Scientist: What is the target?

Colleague: An inhibitor I9 domain-containing protein from Nocardia, possibly just one domain of it. No binder discussed here has been made or tested, so all structures and binding effects are predictions.

Scientist: Here is the target sequence: MQNDSTVFRVRFIPLIDKPSGEDESEFTSRLKSVGAMVIYGEYPDAVTIGATTQAADHIAELPFVRTVDVVIED

And here is the starting nanobody, numbered sequentially along its chain: DVQLVESGGGSVQAGGSLRLSCAASGKTSIILTIGWFRQAPGKEREGVAAGRTRDGTFYYADSVKGRFTVSLDNAENTVYLQMNSLKPEDTALYYCAATKSFTRWLLDPDLMDYWGQGTQVTVSS

Predicted starting complex, target first:
């Protein structure tokens, strides 16, 4: 049985000038609420996370998130 | 290692209907977004309708809203495009496309990873 979690890469909409503290807080809160864990990286750079597919979908709903891609290990 | 094959294209008179099919095979479990795109001669490829495979919610281009409907058959790994009230400007090569990404810009062809060969739709006046 494939496990419920896999690895995703979150990419954000490019900022005009500076990272948004409000968006960073919302991203962190969304990760907690959906049970996703950061493996590597931090906003506003790309973030690699462990998450279920349902969690990744909900993360992609954030207005400042551009894409959430499945990372295929091999 | 995902293959998409479209079918159902053809010629109809304006006001007619067609139903396109896209059969997906291979590692279909990695497809998170799927949709329909089209390219008329001399124009850029444009998104027609796309959505998430998980919930079957689809977003449509304004030019086709109310006339086109997408549906999924998860048991058959097939997505359909029902096209009603067809107009000559709908004439194009229609493609099925899919991606391993969740994104809010579902109609952006640059975000798609996999493409079918296309099926021609011709609508005459």
């Amino acid at each position: 049985m494939q496990n419920d979690s896999t690895v995703f890469r979150v990419r954000f909409i490019p900022l005009i000038d500076k990272p948004s503290g409000e968006d960073e807080s919302e991203f962190t809160s969304r990760l907690k609420s959906v049970g996703a864990m950061v493996i590597y990286g931090e906003y506003p750079d790309a973030v690699t996370i462990g998450a279920t597919t349902q969690a990744a979908d909900h993360i992609a709903e954030l207005p400042f998130v551009r894409t959430v891609d499945v990372v295929i290990e091999d | 290692d995902v293959q998409l094959v479209e079918s159902g294209g053809g010629s109809v008179q304006a006001g007619g209907s067609l139903r396109l099919s896209c059969a997906a095979s291979g590692k279909t479990s990695i497809i998170l977004t799927i949709g329909w795109f089209r390219q008329a001669p001399g124009k850029e490829r444009e998104g027609v309708a796309a959505g998430r495979t998980r919930d079957g919610t689809f977003y449509y281009a304004d030019s086709v809203k109310g006339r086109f409907t997408v549906s999924l058959d998860n048991a058959e790994n097939t997505v359909y495009l029902q096209m009603n009230s067809l107009k000559p400007e709908d004439t194009a090569l229609y493609y099925c496309a899919a991606t391993k990404s969740f994104t809010r810009w579902l109609l952006d062809p640059d975000l798609m990873d996999y493409w079918g060969q296309g099926t021609q739709v011709t609508v005459s006046s």

Where does it sit?

Colleague: Against a target helix spanning T53 to E61, the loop from L62 to V65, and the strand from R66 to V70, with F8, I13 and I72 nearby. The binder's CDR2 faces the helix, its CDR3 runs along the strand, and CDR1 lies near V70.

Scientist: The binder's R104, in CDR3, rests on the target's E61 and P63 and hydrogen-bonds to the P63 backbone. Suppose we introduce R104->I. What happens to binding?

Colleague: Predicted binding decreases. Isoleucine only grazes the target's A60, E61 and P63, although the binder's S101 gains contact with T67. It probably lacks the reach and the hydrogen-bond donors this loop needs. We keep the parent sequence, meaning the best design so far.

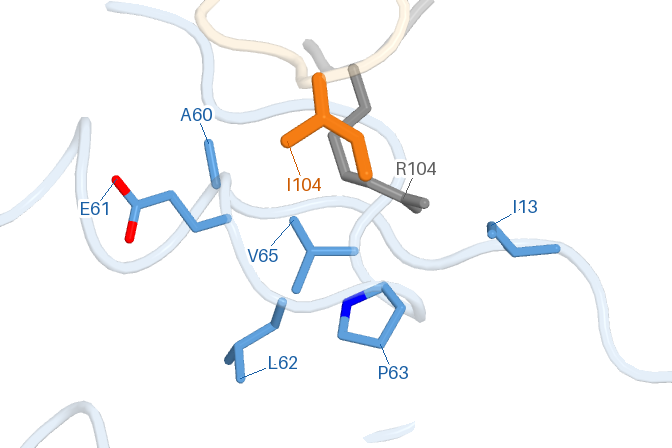
R104->I near the target's E61 and P63, with the old side chain gray, the new one orange and target residues blue. In every panel, a dashed line is a polar contact in that particular model; the text follows the consensus of the predictions, so the two can differ.

Scientist: L111 in CDR3 just brushes the target's R66 and T67. True or false: L111->I would cost the binder some binding.

Colleague: False; binding is predicted to be retained at about the same level. Isoleucine still brushes R66, so a similarly sized side chain seems tolerable here. The parent sequence stays.

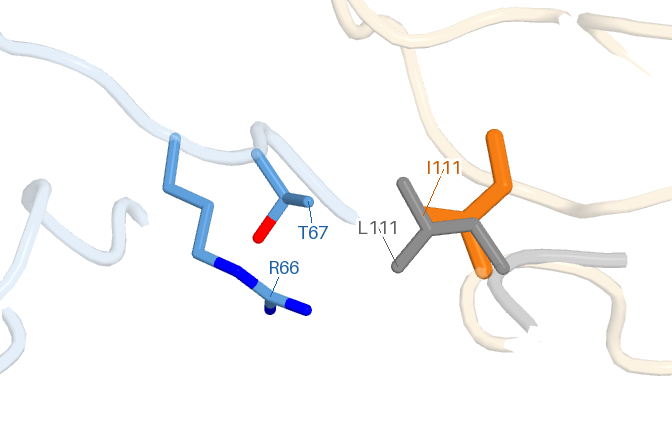
L111->I beside the target's R66 and T67.

Scientist: In CDR3, K100 lies against the target's I72 and forms a backbone hydrogen bond with V70, while R104 holds E61 and P63. Might K100->R with R104->Y make a weaker binder?

Colleague: Yes, much weaker in the prediction, and both are dropped. The design has no reliable placement on the target, so there are no new contacts to read, and this pair alone cannot tell us which mutation is responsible.

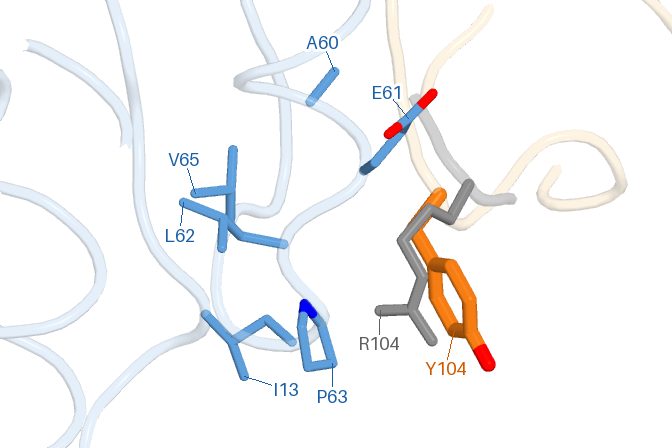
R104->Y near the target's E61, L62 and P63.

Scientist: If we introduced R104->T at that contact with E61 and P63, should we expect the binder to improve?

Colleague: No, expect a steep decline, with no dependable binding arrangement. Threonine can donate a hydrogen bond, but is probably too short to reach the target's loop. Arginine stays.

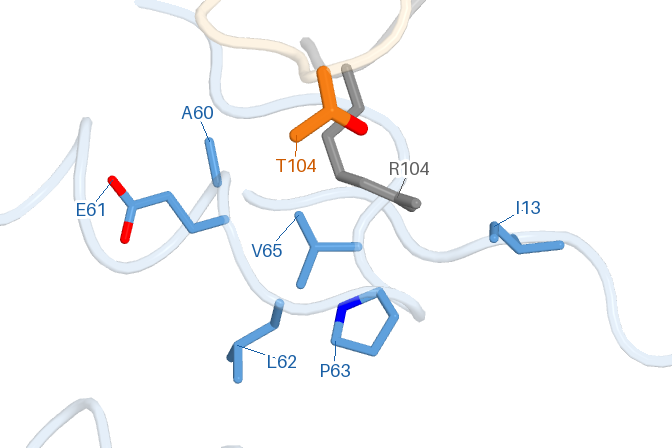
R104->T with the target's loop around P63.

Scientist: W105 in CDR3 leans on the target's I13 and R66. If you tried W105->Y, what would you anticipate?

Colleague: Essentially no change in predicted binding. Tyrosine keeps I13 but loses R66, and R104 loses its hydrogen bond to P63. Meanwhile the binder's S101 and L111 settle against the target's T67, which may compensate. The parent sequence keeps tryptophan.

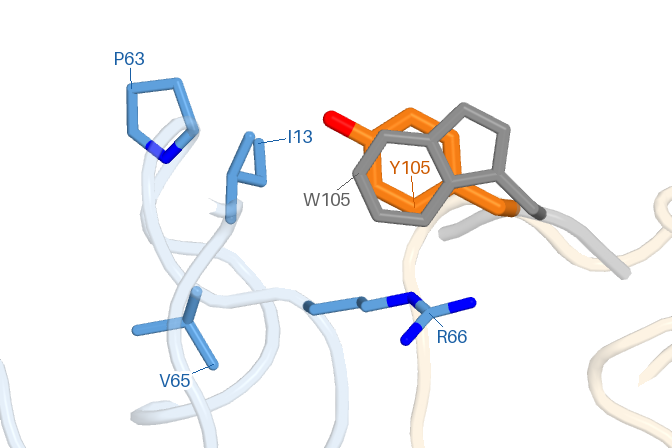
W105->Y beside the target's I13 and R66.

Scientist: Summarise the consequence of R104->V, again replacing the arginine that meets E61 and P63.

Colleague: Sharply reduced binding is predicted, with no trustworthy pose, so it is set aside. Valine is short and nonpolar, and presumably cannot replace arginine's reach or hydrogen bonding.

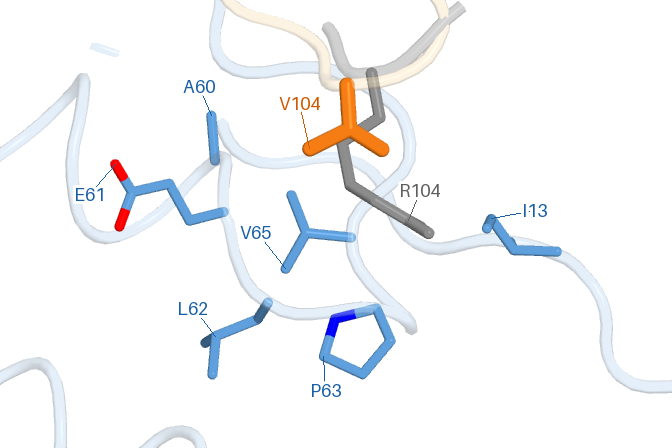
R104->V facing the target's E61 and P63.

Scientist: T103 in CDR3 hydrogen-bonds to the backbone of the target's R66. What happens with T103->S?

Colleague: Predicted binding increases, and this becomes the parent sequence. Serine keeps the hydrogen bond, and the binder's R54 now lies against the target's D57. Removing a methyl group may let the loop settle more comfortably, though the contacts don't establish that.

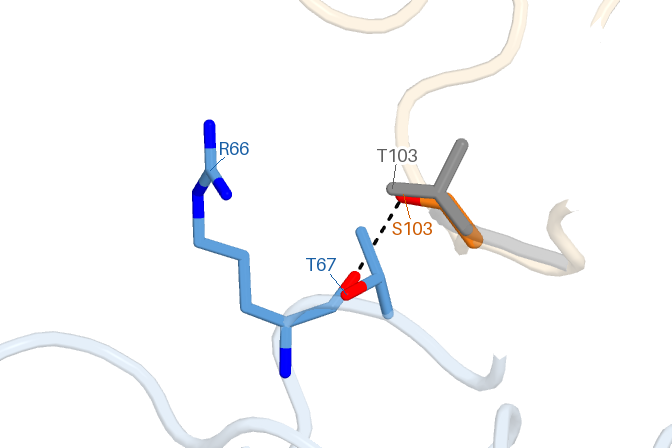
T103->S next to the target's R66 and T67.

Scientist: F102 in CDR3 covers the target's T53, A56 and D57, and its backbone hydrogen-bonds to V68. True or false: F102->L would cost some binding.

Colleague: True, binding is predicted to fall. Leucine keeps A56, D57 and the backbone bond, but loses T53. Other contacts shift too: R54 trades packing on D57 for T53, R104 loses a hydrogen bond to L62, and W105 leaves R66. The broader ring probably fills this spot better, and it stays.

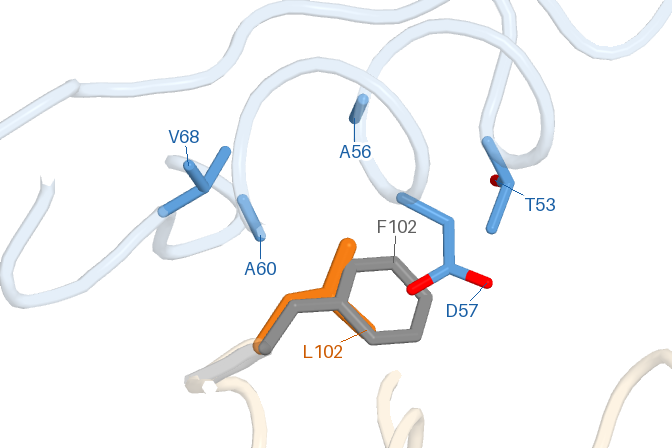
F102->L against the target's T53, A56, D57 and V68.

Scientist: S103 has that hydrogen bond to the target's R66 backbone. Could you tell me whether S103->R weakens the binder?

Colleague: Yes, greatly, according to the prediction, which finds no convincing pose. A long, positive side chain may crowd the strand and repel the target's R66. We keep serine.

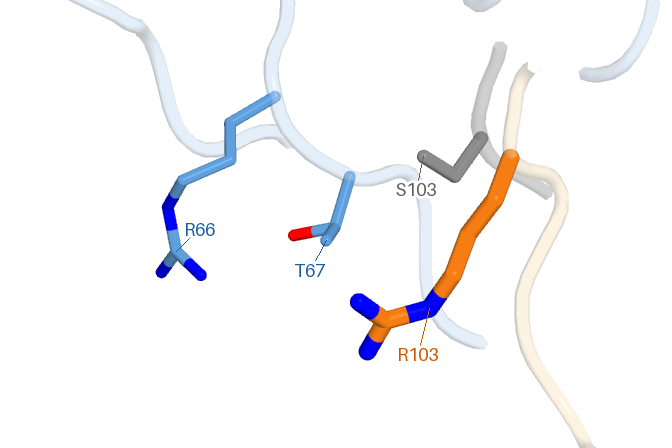
S103->R by the target's R66 and T67.

Scientist: R52 in CDR2 lies against the target's D57 and forms a salt bridge with it. Should we expect R52->F to improve things?

Colleague: No, expect a large decline, with the binder's position left uncertain. Phenylalanine cannot pair with a carboxylate, which suggests this salt bridge is an anchor. R52 remains.

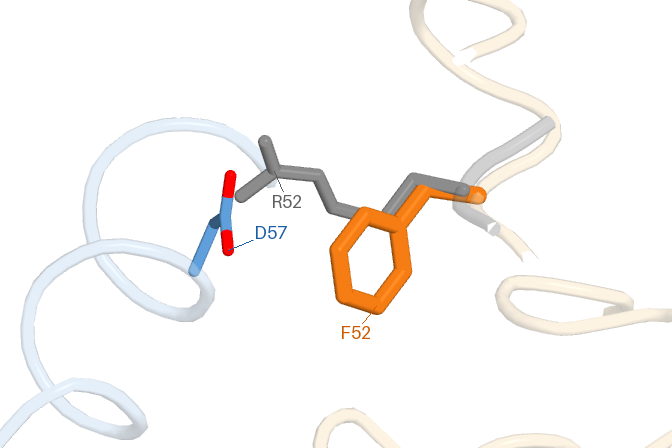
R52->F opposite the target's D57.

Scientist: In this parent sequence, R104 touches E61 and P63 and hydrogen-bonds to the backbones of L62 and P63. What would you anticipate from R104->Y alone?

Colleague: A severe predicted decline, again without a reliable pose. Tyrosine is large, but its rigid ring probably cannot engage the target's backbone as arginine does. This mutation could account for the earlier paired result, leaving K100->R unresolved. Arginine stays.

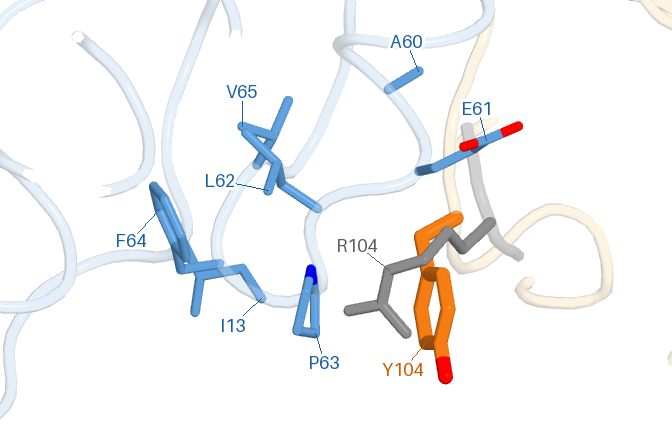
R104->Y alongside the target's E61 to V65.

Scientist: Summarise the consequence of L111->W, where leucine skims the target's R66 and T67.

Colleague: Greatly reduced binding is predicted, and no clear pose emerges. Such faint contacts don't explain it. Since isoleucine is tolerated, tryptophan's bulk may disturb the shape of CDR3. Leucine stays.

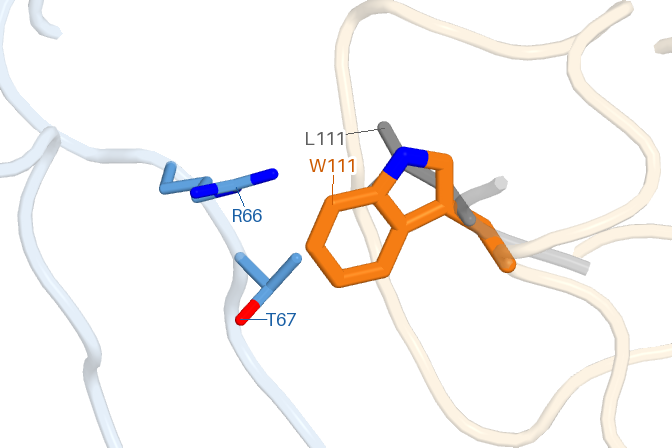
L111->W near the target's R66 and T67.

Scientist: I30 in CDR1 grazes the target's V70 and I72, and S101 in CDR3 hydrogen-bonds to D69. What happens with I30->T and S101->D together?

Colleague: Predicted binding drops steeply, with no credible placement, and neither is kept. Aspartate could repel the target's D69, and threonine is less suited to a hydrophobic patch, but their effects can't be separated here.

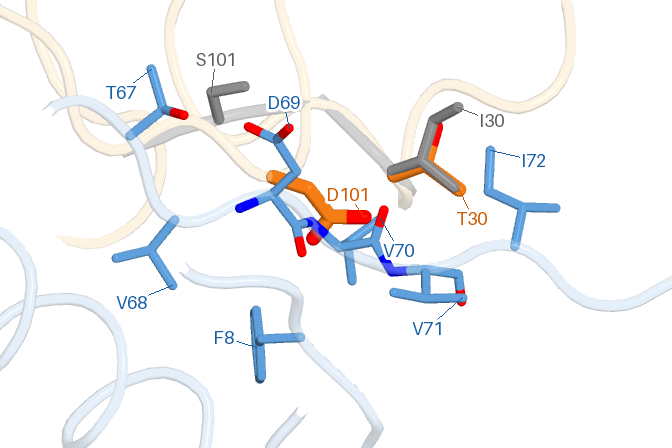
S101->D and I30->T laid onto the earlier design's pose, near the target's D69, V70 and I72.

Scientist: R54 in CDR2 both contacts the target's D57 and forms a salt bridge with it. True or false: R54->K would cost some binding.

Colleague: True, a loss is predicted. Lysine no longer engages D57 and only brushes the target's Q54. Positive charge alone is apparently not enough, and arginine's flat end may fit the helix better. The parent sequence is unchanged.

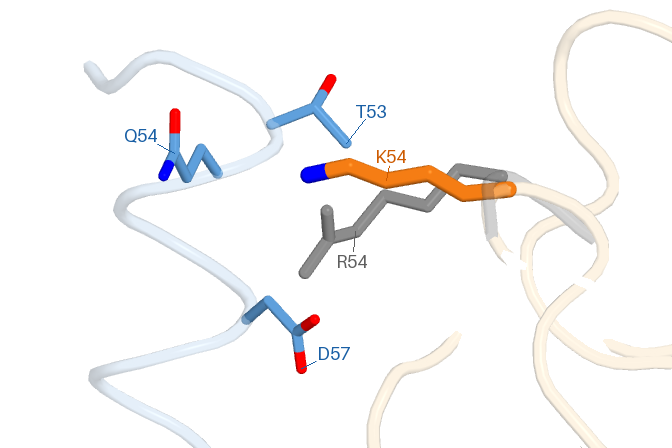
R54->K by the target's T53, Q54 and D57.

Scientist: L32 in CDR1 now lightly touches the target's F8 and T53. Does L32->P make a weaker binder?

Colleague: Yes, weaker in the prediction. Proline makes no lasting target contact. Although S101 gains T67, K100 loses its backbone bond to V70, R54 its packing on D57, and R104 its contact with E61. Proline's constrained backbone may unsettle the neighbouring loops, so leucine stays.

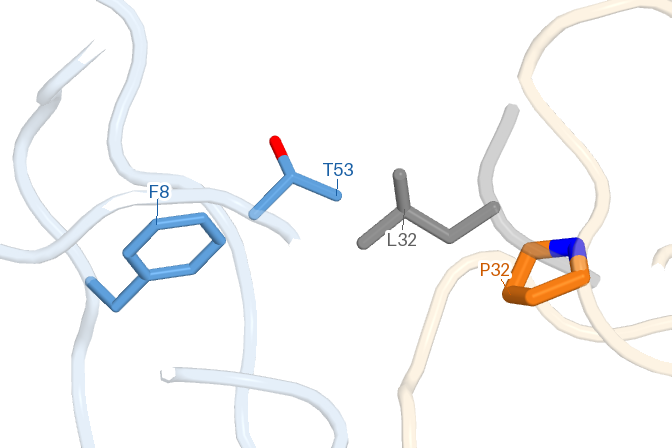
L32->P near the target's F8 and T53.

Scientist: R54 still pairs with the target's D57, while its CDR2 neighbour D55 has no consistent target contact. If we introduced R54->F and D55->S, should we expect improvement?

Colleague: Yes, improvement is expected, and both enter the parent sequence. Phenylalanine spreads over the target's T53, Q54 and D57, while serine makes no stable contact. R52 loses its packing on D57 but keeps its salt bridge, and S103 loses its hydrogen bond to R66. Broader helix coverage may help, as may removing a negative charge near D57, but neither mutation can take the credit alone.

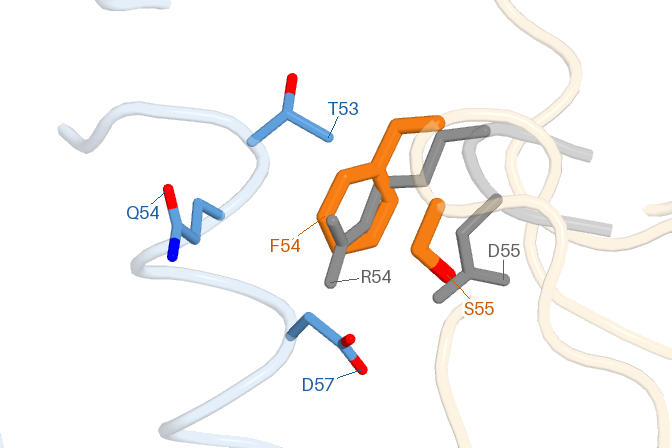
R54->F and D55->S beside the target's T53, Q54 and D57.

Scientist: With F54 lying across T53, Q54 and D57, what would you anticipate from F54->H?

Colleague: An improvement in predicted binding, giving a new parent sequence. Histidine gives up Q54 but stays against T53 and D57, and adds a hydrogen bond to D57. It likely succeeds by combining a flat ring with a polar partner for the carboxylate.

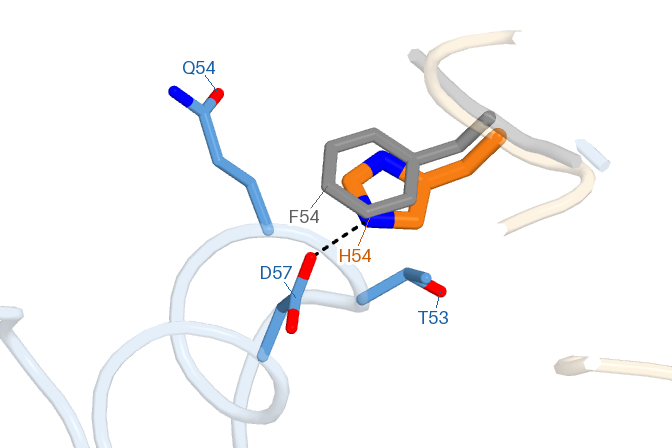
F54->H against the target's T53, Q54 and D57.

Scientist: F102 covers T53, A56 and D57 and bonds to the V68 backbone. R104 rests on E61 and P63, and now hydrogen-bonds to the backbones of L62, P63 and V65. Summarise the consequence of F102->L with R104->I.

Colleague: Much reduced binding is predicted. Leucine loses T53, and isoleucine keeps only its contact with E61, with no hydrogen bonds to the loop. S103 regains its bond to R66, evidently too little to compensate. Each mutation was unfavorable in an earlier parent sequence, so both probably contribute, and neither is kept.

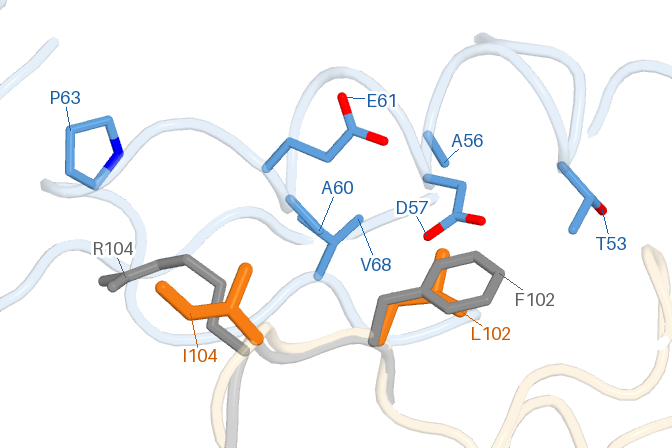
F102->L and R104->I along the target's T53, A56, D57, E61 and P63.

Scientist: And what happens with F102->L alone in this parent sequence, where the ring sits on T53, A56 and D57?

Colleague: Predicted binding decreases, though less than with the pair. Leucine touches A56, D57 and V68 and keeps the backbone bond, and S103 again bonds to R66. But T53 is lost once more, supporting the idea that this spot suits a broader side chain. Phenylalanine stays.

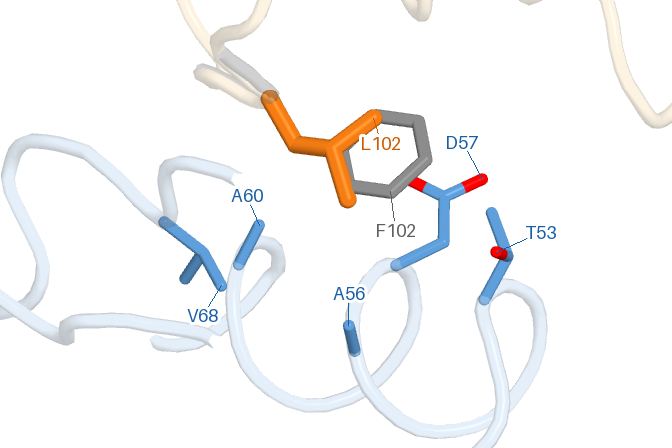
F102->L among the target's T53, A56, D57 and V68.

Scientist: Which design is best overall?

Colleague: The one carrying R54->H, D55->S and T103->S. It is predicted to bind far better than the start, with a confidently modelled interface. Its sequence is: DVQLVESGGGSVQAGGSLRLSCAASGKTSIILTIGWFRQAPGKEREGVAAGRTHSGTFYYADSVKGRFTVSLDNAENTVYLQMNSLKPEDTALYYCAATKSFSRWLLDPDLMDYWGQGTQVTVSS

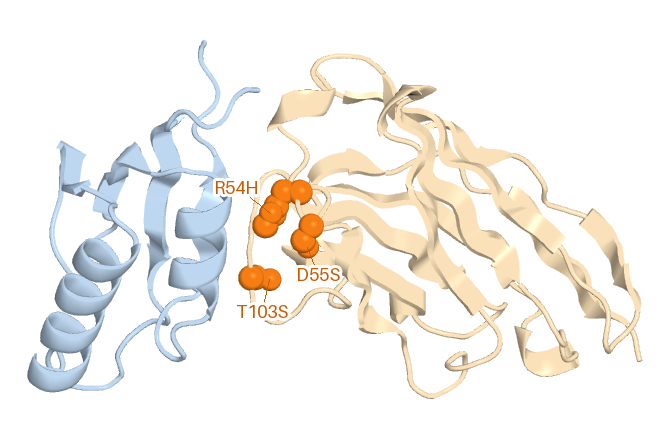
The whole final complex, with the target pale blue, the binder pale orange and side chains that differ from the start as orange spheres.

Scientist: So what does this target want from a binder?

Colleague: The predictions favor a CDR3 whose backbone pairs with the target's strand, K100 with V70 and F102 with V68, while S101 hydrogen-bonds to D69. They favor phenylalanine at binder position 102 to cover the helix, and arginine at 104 to reach the backbone of the target's L62, P63 and V65. The target's D57 is best served by a salt bridge from R52 and a ring that can hydrogen-bond at 54, with serine alongside at 55.

Small serine suits 103, even though its hydrogen bond is absent from the final model. Either tryptophan or tyrosine at 105 can cover the target's I13, and the hydrophobic I30 and L32 meet I72 and V70.

The predictions argue against replacing R52 or R104, putting leucine at 102, lysine at 54 or proline at 32, and adding bulk at 103 or 111. An acidic residue facing the target's D69 is also suspect, though that evidence comes only from a paired mutation.